Designing a nanobody against an actinomycete oxidoreductase

The target is an oxidoreductase from Actinomycetes, possibly a single domain of it: MSVDPRRLRTCLGHFATGVTVVTCDAGGVPHGATVNAFTAVSLDPALVLVSLHRDSKAARHLGGRPFTVNVLHEAQHDLALHFAGRAPTPATPHWESSAPGLAPRLAGSLATLACSPWAEYDGGDHVLFLGRVEEFAHRADADPLVFHQGGFRALA

The binder starts as this nanobody: QVQLVESGGGLVQPGGSLRLSCAASGFTLSDYYTSWVRQAPGEGFEWVSSIGTDGYTIDGDSAKGRFTTSRDDAKNTLYLQMSNLQPEDTGVYYCATLDWGFFSFEYGSWGQGTQVTVSS

Computed backbone of the complex, before any changes:
């Protein structure tokens, strides 16, 4: 017996999240995908996790590769839409290099977590990608972009 | 089977108003995060505004103070009320859906667009 995915999504939407763009380099070309299925996993080793649909372009690009988690701030709604799928947007991402062997980051992000690949686990219709945090940065002068109840919000 | 159809575009003088509609069929529009985007001649797309599944709206810089996005769930239709239109608002206006959730964002539907022309 299957759970109704739309009712489940509504229920899960009560759990407010930040919004991230997960970025990687595939064949010298930067790619990104907007994701809110992100969590911290461990401080020692420093691990984070993102969950991506198996059939997504992002999951195909991330497999076995370094990736960066870019936490978006409230003024980056355009950037969230830019990386959210086929919908074209006017946002022009500004890419910055990470250390050699790590995935590029997005300039102006509230936080960045550049990861080496740690493990991948079966998550049903998703894959759980764990990354070991090799570099991170953050800023204190902005509030996060929030996702709650099927829509983007700023902190009150 | 899934379809979005924009309408309501036309020729208007600077300072004028238009109301655009986006009628959805084959799915329930209020189940999706929905956006208005536009494309000026020879340019890329520009996000105009969005409405969440709960009706909360967020506007792009070009829309603030001039455009209002709303949704009529009974008619399964999204609206963009535009006022004080200027020549730089000229372009094709599209509505697009995204399936936003806790996990990952999925490809949404995209309409054919409706032309808005602002000229004297």
């Amino acid at each position: 017996m299957s759970v109704d995915p739309r009712r489940l999504r509504t229920c899960l939407g009560h759990f407010a999240t930040g919004v991230t763009v997960v970025t990687c380099d595939a064949g010298g070309v930067p790619h990104g995908a907007t994701v809110n299925a992100f969590t911290a996993v461990s401080l020692d080793p420093a691990l984070v996790l993102v969950s991506l649909h198996r059939d997504s372009k992002a999951a195909r690009h991330l497999g076995g590769r370094p990736f960066t988690v870019n936490v978006l701030h409230e003024a980056q709604h355009d950037l969230a839409l830019h990386f959210a799928g086929r919908a074209p947007t006017p946002a022009t991402p500004h890419w910055e290099s990470s250390a050699p062997g790590l995935a590029p980051r997005l300039a102006g992000s509230l936080a960045t977590l550049a990861c080496s690949p740690w493990a991948e686990y079966d998550g049903g219709d998703h894959v759980l990608f764990l990354g070991r945090v090799e570099e991170f940065a953050h800023r204190a002068d902005a509030d996060p972009l929030v996702f709650h109840q099927g829509g983007f919000r700023a902190l009150a | 089977q899934v379809q979005l159809v924009e309408s309501g575009g036309g020729l208007v003088q600077p300072g004028g108003s238009l109301r655009l509609s986006c009628a959805a069929s084959g799915f329930t529009l209020s189940d999706y995060y929905t956006s208005w985007v536009r494309q000026a001649p020879g340019e890329g797309f520009e996000w105009v505004s969005s409405i969440g599944t709960d009706g909360y709206t967020i506007d792009g810089d070009s829309a603030k103070g001039r455009f209002t996005t709303s949704r009529d769930d009974a008619k399964n239709t999204l609206y963009l009320q535009m006022s004080n239109l200027q020549p730089e608002d000229t372009g094709v206006y599209y509505c697009a859906t995204l399936d936003w959730g806790f996990f990952s964002f999925e490809y949404g539907s995209w309409g054919q667009g409706t032309q808005v022309t602002v000229s004297s």

The site includes the target's helical residues Arg9, Leu12, His77, Leu81 and Ala84, its strand residues Thr34, His53, His126, Phe147, Phe152 and Arg153, and nearby loops. Numbering is sequential along each chain and follows no antibody scheme. All structures and binding changes here are computational predictions, not experimental observations.

What happens when the binder's CDR1 changes from aspartate 31 to glutamate? Predicted affinity holds steady, and the starting design stays. Both acids touch the target's Arg6 and form a salt bridge with it, so the extra length seems to add little. A backbone hydrogen bond to target Arg9 disappears, while one forms between binder Phe105 and target Thr34.

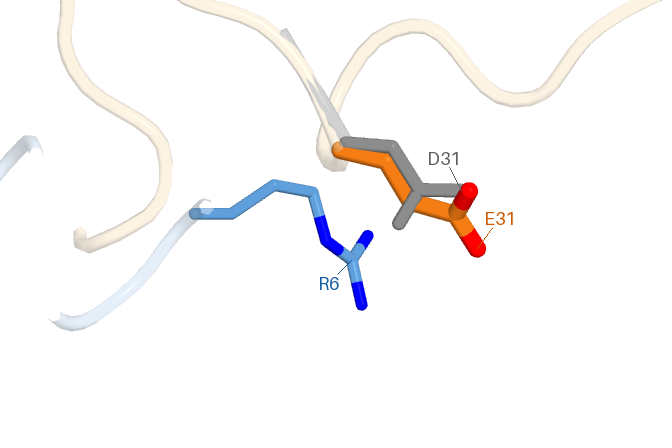
Aspartate 31 (gray) to glutamate (orange) beside target Arg6 (blue), with the old binder overlaid on the new pose. In every panel, a dashed line is a polar contact in that particular model; some don't hold up in repeat predictions, and the text doesn't count them.

How does CDR3 respond to serine 104 to glutamate together with phenylalanine 105 to isoleucine? Predicted affinity rises, making this the current lead. Where serine only grazed the target, glutamate rests against its Leu52 and His53. Phe105 touched target Thr34 and Ala84, whereas isoleucine meets Thr34, Asn36, Phe147 and Phe152 and pairs its backbone with that of Thr34. The branched side chain may fit this partly aromatic patch better, but neither substitution can take sole credit.

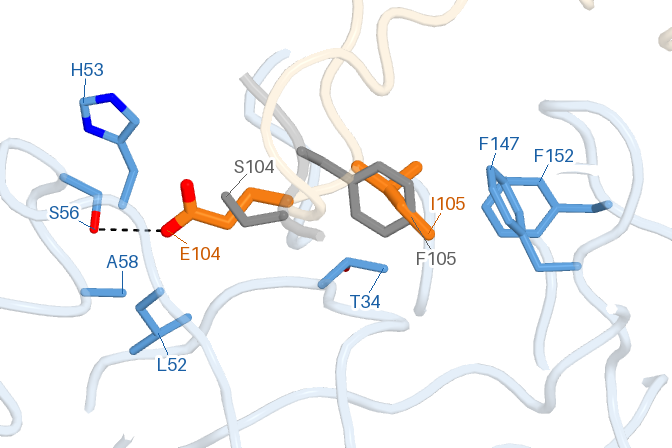
Serine 104 to glutamate and phenylalanine 105 to isoleucine, with target Thr34, Leu52, His53, Phe147 and Phe152.

What follows from serine 50 to arginine in CDR2 plus isoleucine 105 to serine? Predicted affinity falls sharply, and both are discarded. Ser50 had skimmed target His77, and Ile105 had lain against target Thr34, Asn36, Phe147 and Phe152. The variant cannot be placed reliably, so its contacts are unknown. Lost hydrophobic packing, crowding by arginine, or both could be responsible.

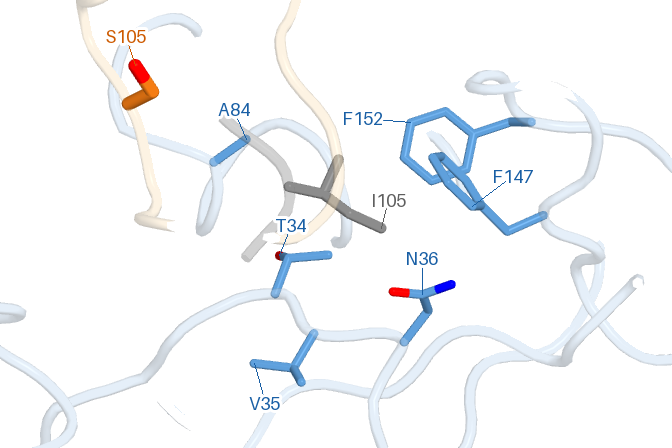
Isoleucine 105 to serine, overlaid on the earlier design's pose, with target Thr34, Asn36, Phe147 and Phe152.

Does threonine 53 to serine in CDR2 matter? The variant ranks about level with the current lead, which stays. Threonine only brushed target Gln149 and serine makes no lasting contact, suggesting that the missing methyl group contributed little.

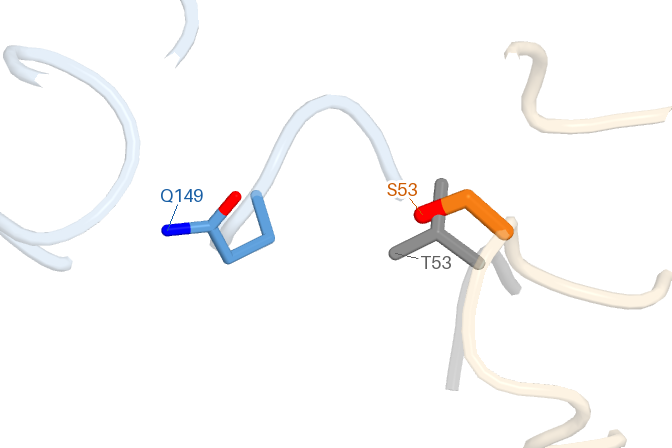
Threonine 53 to serine near target Gln149.

What about its neighbor, aspartate 54 to glutamine? Predicted affinity decreases, so aspartate remains. Its salt bridge with target Arg153 is gone, and neutral glutamine finds no steady partner. The charge pair probably matters, although binder Trp100 also loses contact with target Leu12.

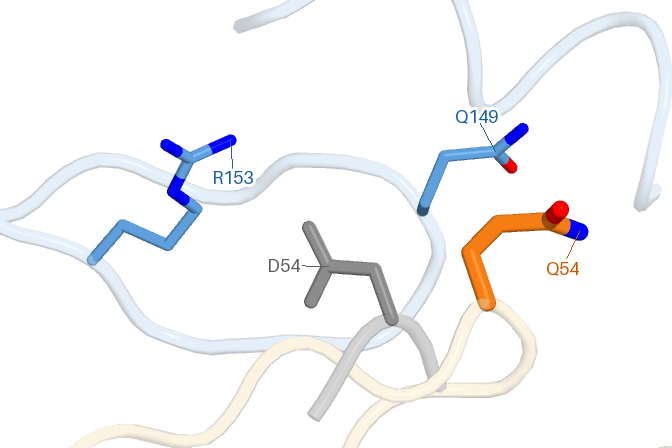
Aspartate 54 to glutamine, with target Gln149 and Arg153.

How does tryptophan 100 to asparagine in CDR3 fare? Predicted affinity is essentially unchanged, and tryptophan is retained. Its large ring lay against target Arg9, Leu12, Gly13, Asn36 and Phe147, and the residue hydrogen-bonded to Asn36. Asparagine merely grazes target Arg9 and Gly150. Binder Phe103 gains a backbone hydrogen bond to target Asn36, but the contacts do not explain why so much packing is dispensable.

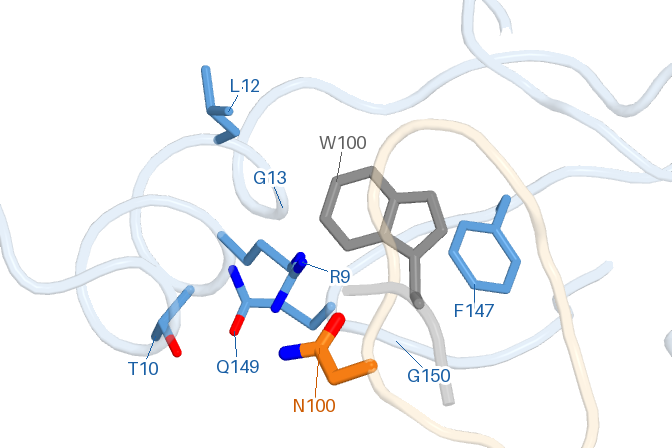
Tryptophan 100 to asparagine among target Arg9, Leu12, Gly13, Phe147 and Gly150.

What does tyrosine 107 to phenylalanine do in the same loop? This step roughly ties with the current lead and is not kept. Both residues touch target Leu81 and pair backbones with Ala84, and phenylalanine adds packing against Ala84 and Gly85. The hydroxyl appears unnecessary.

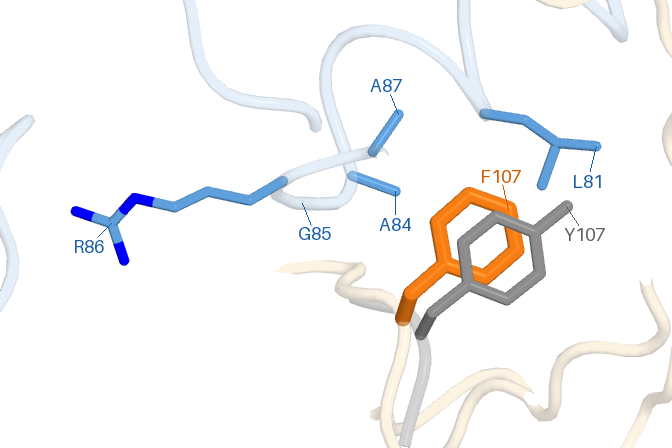
Tyrosine 107 to phenylalanine beside target Leu81, Ala84 and Gly85.

And phenylalanine 102 to histidine, also in CDR3? Predicted affinity increases, and the variant becomes the current lead. Phenylalanine had no stable partner, but histidine settles against target His53 and makes a backbone hydrogen bond to target His126. A smaller, polar ring plausibly suits these polar neighbors. Elsewhere, binder Tyr33 gains packing against target His77, while binder Phe45 leaves target Pro88.

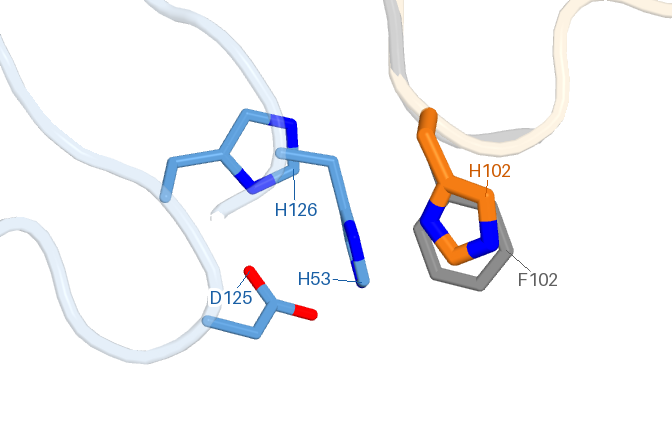
Phenylalanine 102 to histidine, with target His53, Asp125 and His126.

What comes of pairing serine 50 to glycine with tyrosine 107 to histidine? Predicted affinity hardly moves, and neither is carried forward. Glycine gives up a faint contact with target His77. Histidine preserves the packing against target Leu81 and Ala84 and the backbone pairing with Ala84, while reaching Gly85 and hydrogen-bonding to the Leu81 backbone. Losses elsewhere, including binder Tyr33's hold on target His77, may offset these gains.

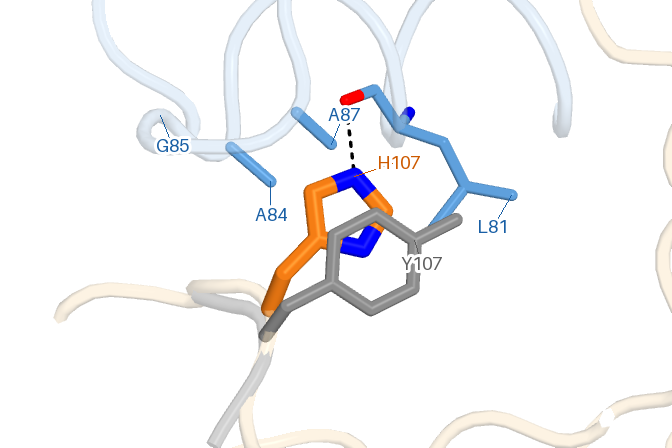
Tyrosine 107 to histidine beside target Leu81, Ala84 and Gly85.

How does tyrosine 32 to arginine in CDR1 compare? It ranks about the same, leaving the current lead in place. Tyrosine had no persistent contact, and arginine brings a positive charge near target Arg6. Any repulsion seems small or compensated, perhaps by new packing between binder Ile58 and target Arg153.

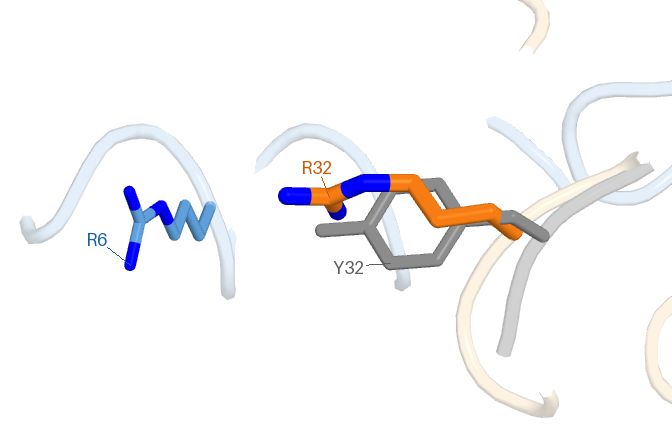
Tyrosine 32 to arginine near target Arg6.

What is the effect of tyrosine 33 to asparagine, one position along? The variant ranks lower, so tyrosine stays. Tyrosine hydrogen-bonded to target His77 and lay against His77, Gly151 and Phe152. Asparagine bonds to the target backbone at Gln149 and Gly150 and touches Gly150 and Gly151, but no longer reaches either ring. The new hydrogen bonds apparently cannot replace that reach.

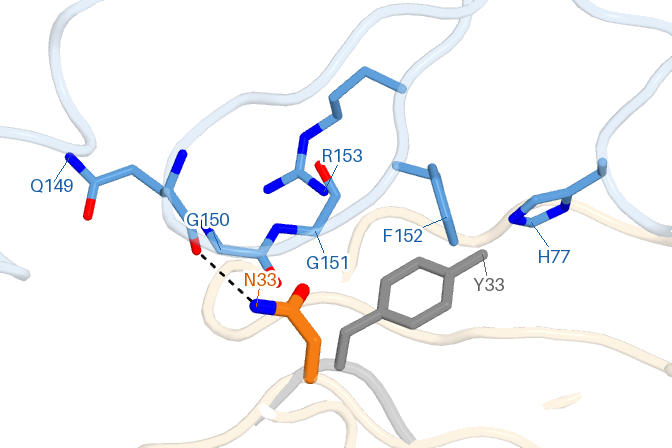
Tyrosine 33 to asparagine, with target His77, Gln149, Gly150, Gly151 and Phe152.

Where does glutamate 106 to threonine in CDR3 land? It scores above the current lead and replaces it. Glutamate scarcely met target Ala84, whereas the shorter, uncharged threonine nestles against it, which may suit that small nonpolar residue. Wider shifts could also contribute: binder Glu46, Trp47 and Ile58 gain contacts with target Pro90, Asp78 and Arg153, respectively, although binder Glu104 loses target Leu52 and Ser56.

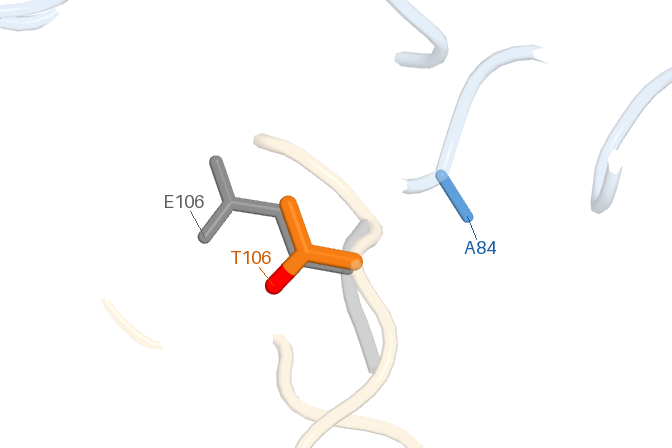
Glutamate 106 to threonine beside target Ala84.

What happens with glutamate 104 to tyrosine and isoleucine 105 to methionine? Predicted affinity falls steeply, and the pair is dropped. Tyrosine keeps glutamate's contact with target Val35 and adds Ser56. Methionine retains isoleucine's contacts with target Thr34, Phe147 and Phe152 and adds Asn36. These contacts do not explain the fall, though the interface also shifts elsewhere, with binder Tyr33 and Ile58 losing packing against target His77 and Phe152, respectively.

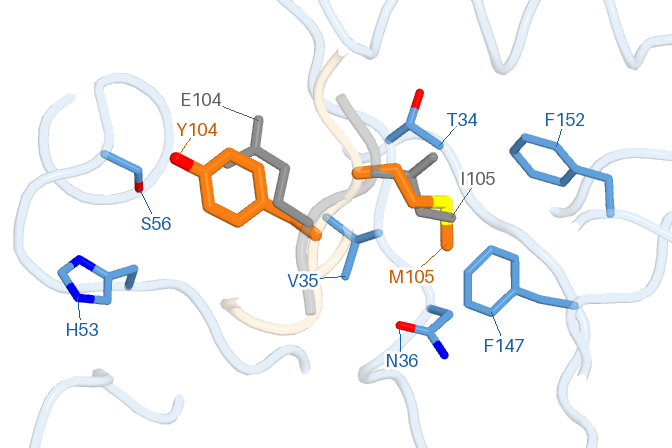
Glutamate 104 to tyrosine and isoleucine 105 to methionine, with target Thr34, Val35, Ser56, Phe147 and Phe152.

How do serine 35 to glutamate in CDR1 and leucine 98 to phenylalanine in CDR3 perform together? The variant scores below the current lead and is set aside. Glutamate hydrogen-bonds to target His77, where serine had no steady contact, and position 98 trades target Phe152 for Leu81 and Ala84. Binder Tyr33 loses its packing against target His77, and binder Trp47 its bond to target Asp78. Either larger side chain may be disturbing its neighbors.

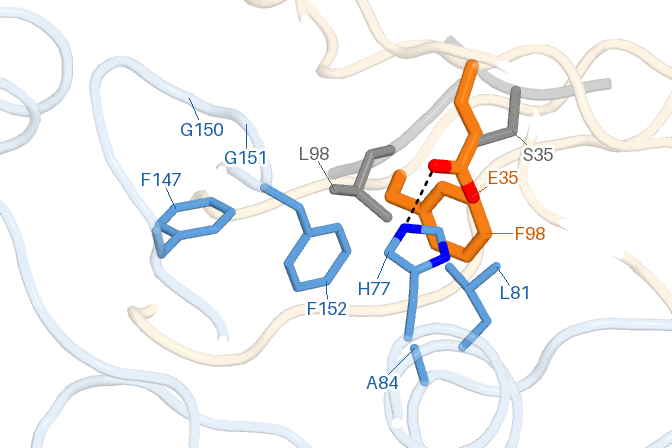
Serine 35 to glutamate and leucine 98 to phenylalanine, with target His77, Leu81, Ala84 and Phe152.

What about isoleucine 58 to leucine in CDR2 with glycine 101 to lysine in CDR3? Predicted affinity rises, and both enter the current lead. Leucine keeps target Phe152 and Arg153 but releases His77. Lysine preserves glycine's backbone hydrogen bond to target Arg9 and adds packing against it, perhaps through its long hydrocarbon stem, despite their like charges. Binder Thr106 loses its packing against target Ala84. This step cannot show which substitution helps.

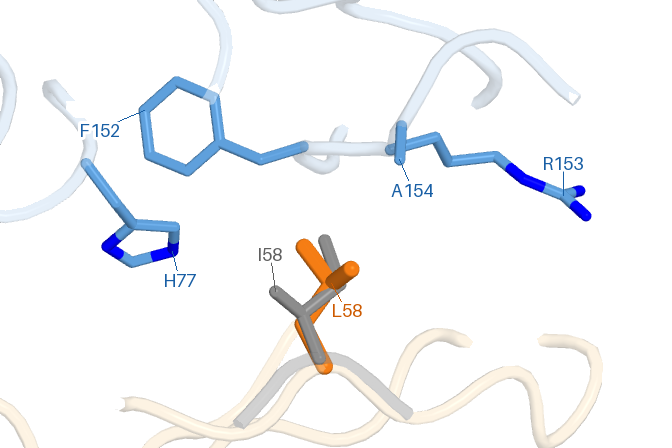
Isoleucine 58 to leucine, with target His77, Phe152 and Arg153.

This design is the best overall, ranking far higher than the start, with a confidently predicted interface. It carries Leu58, Lys101, His102, Glu104, Ile105 and Thr106: QVQLVESGGGLVQPGGSLRLSCAASGFTLSDYYTSWVRQAPGEGFEWVSSIGTDGYTLDGDSAKGRFTTSRDDAKNTLYLQMSNLQPEDTGVYYCATLDWKHFEITYGSWGQGTQVTVSS

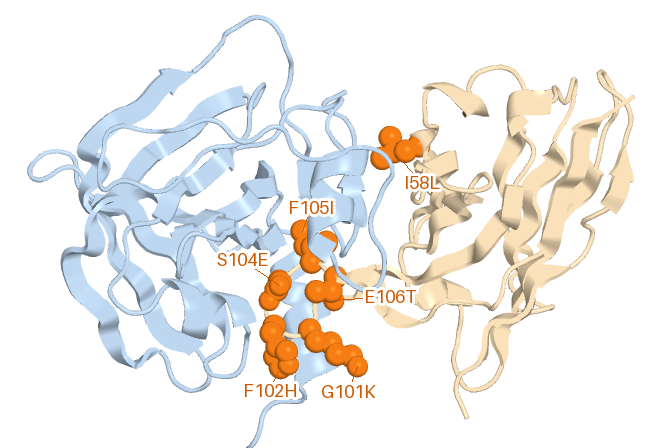
The final complex, with the target pale blue, the binder pale orange and side chains that differ from the start as orange spheres.

The predictions favor a binder whose CDR3 pairs its backbone with the target's, joining binder positions 103, 105 and 107 to target Asn36, Thr34 and Ala84. They favor hydrophobic isoleucine at 105 against target Phe147 and Phe152, accompanied by glutamate at 104, along with a polar ring at 102 near target His53 and a small neutral residue at 106. Outside CDR3, they favor tyrosine at 33, spanning target His77 and Phe152, and an acid at 54 facing target Arg153. Leucine at 58 and lysine at 101 are supported as a pair, and binder framework residues Phe45, Trp47 and Trp110 add aromatic packing.

Binder positions 31, 32, 53, 100 and 107 tolerate the substitutions tried, without clear gain. The predictions argue against removing the charge at 54 or the ring at 33, and against three combinations: arginine 50 with serine 105, tyrosine 104 with methionine 105, and glutamate 35 with phenylalanine 98.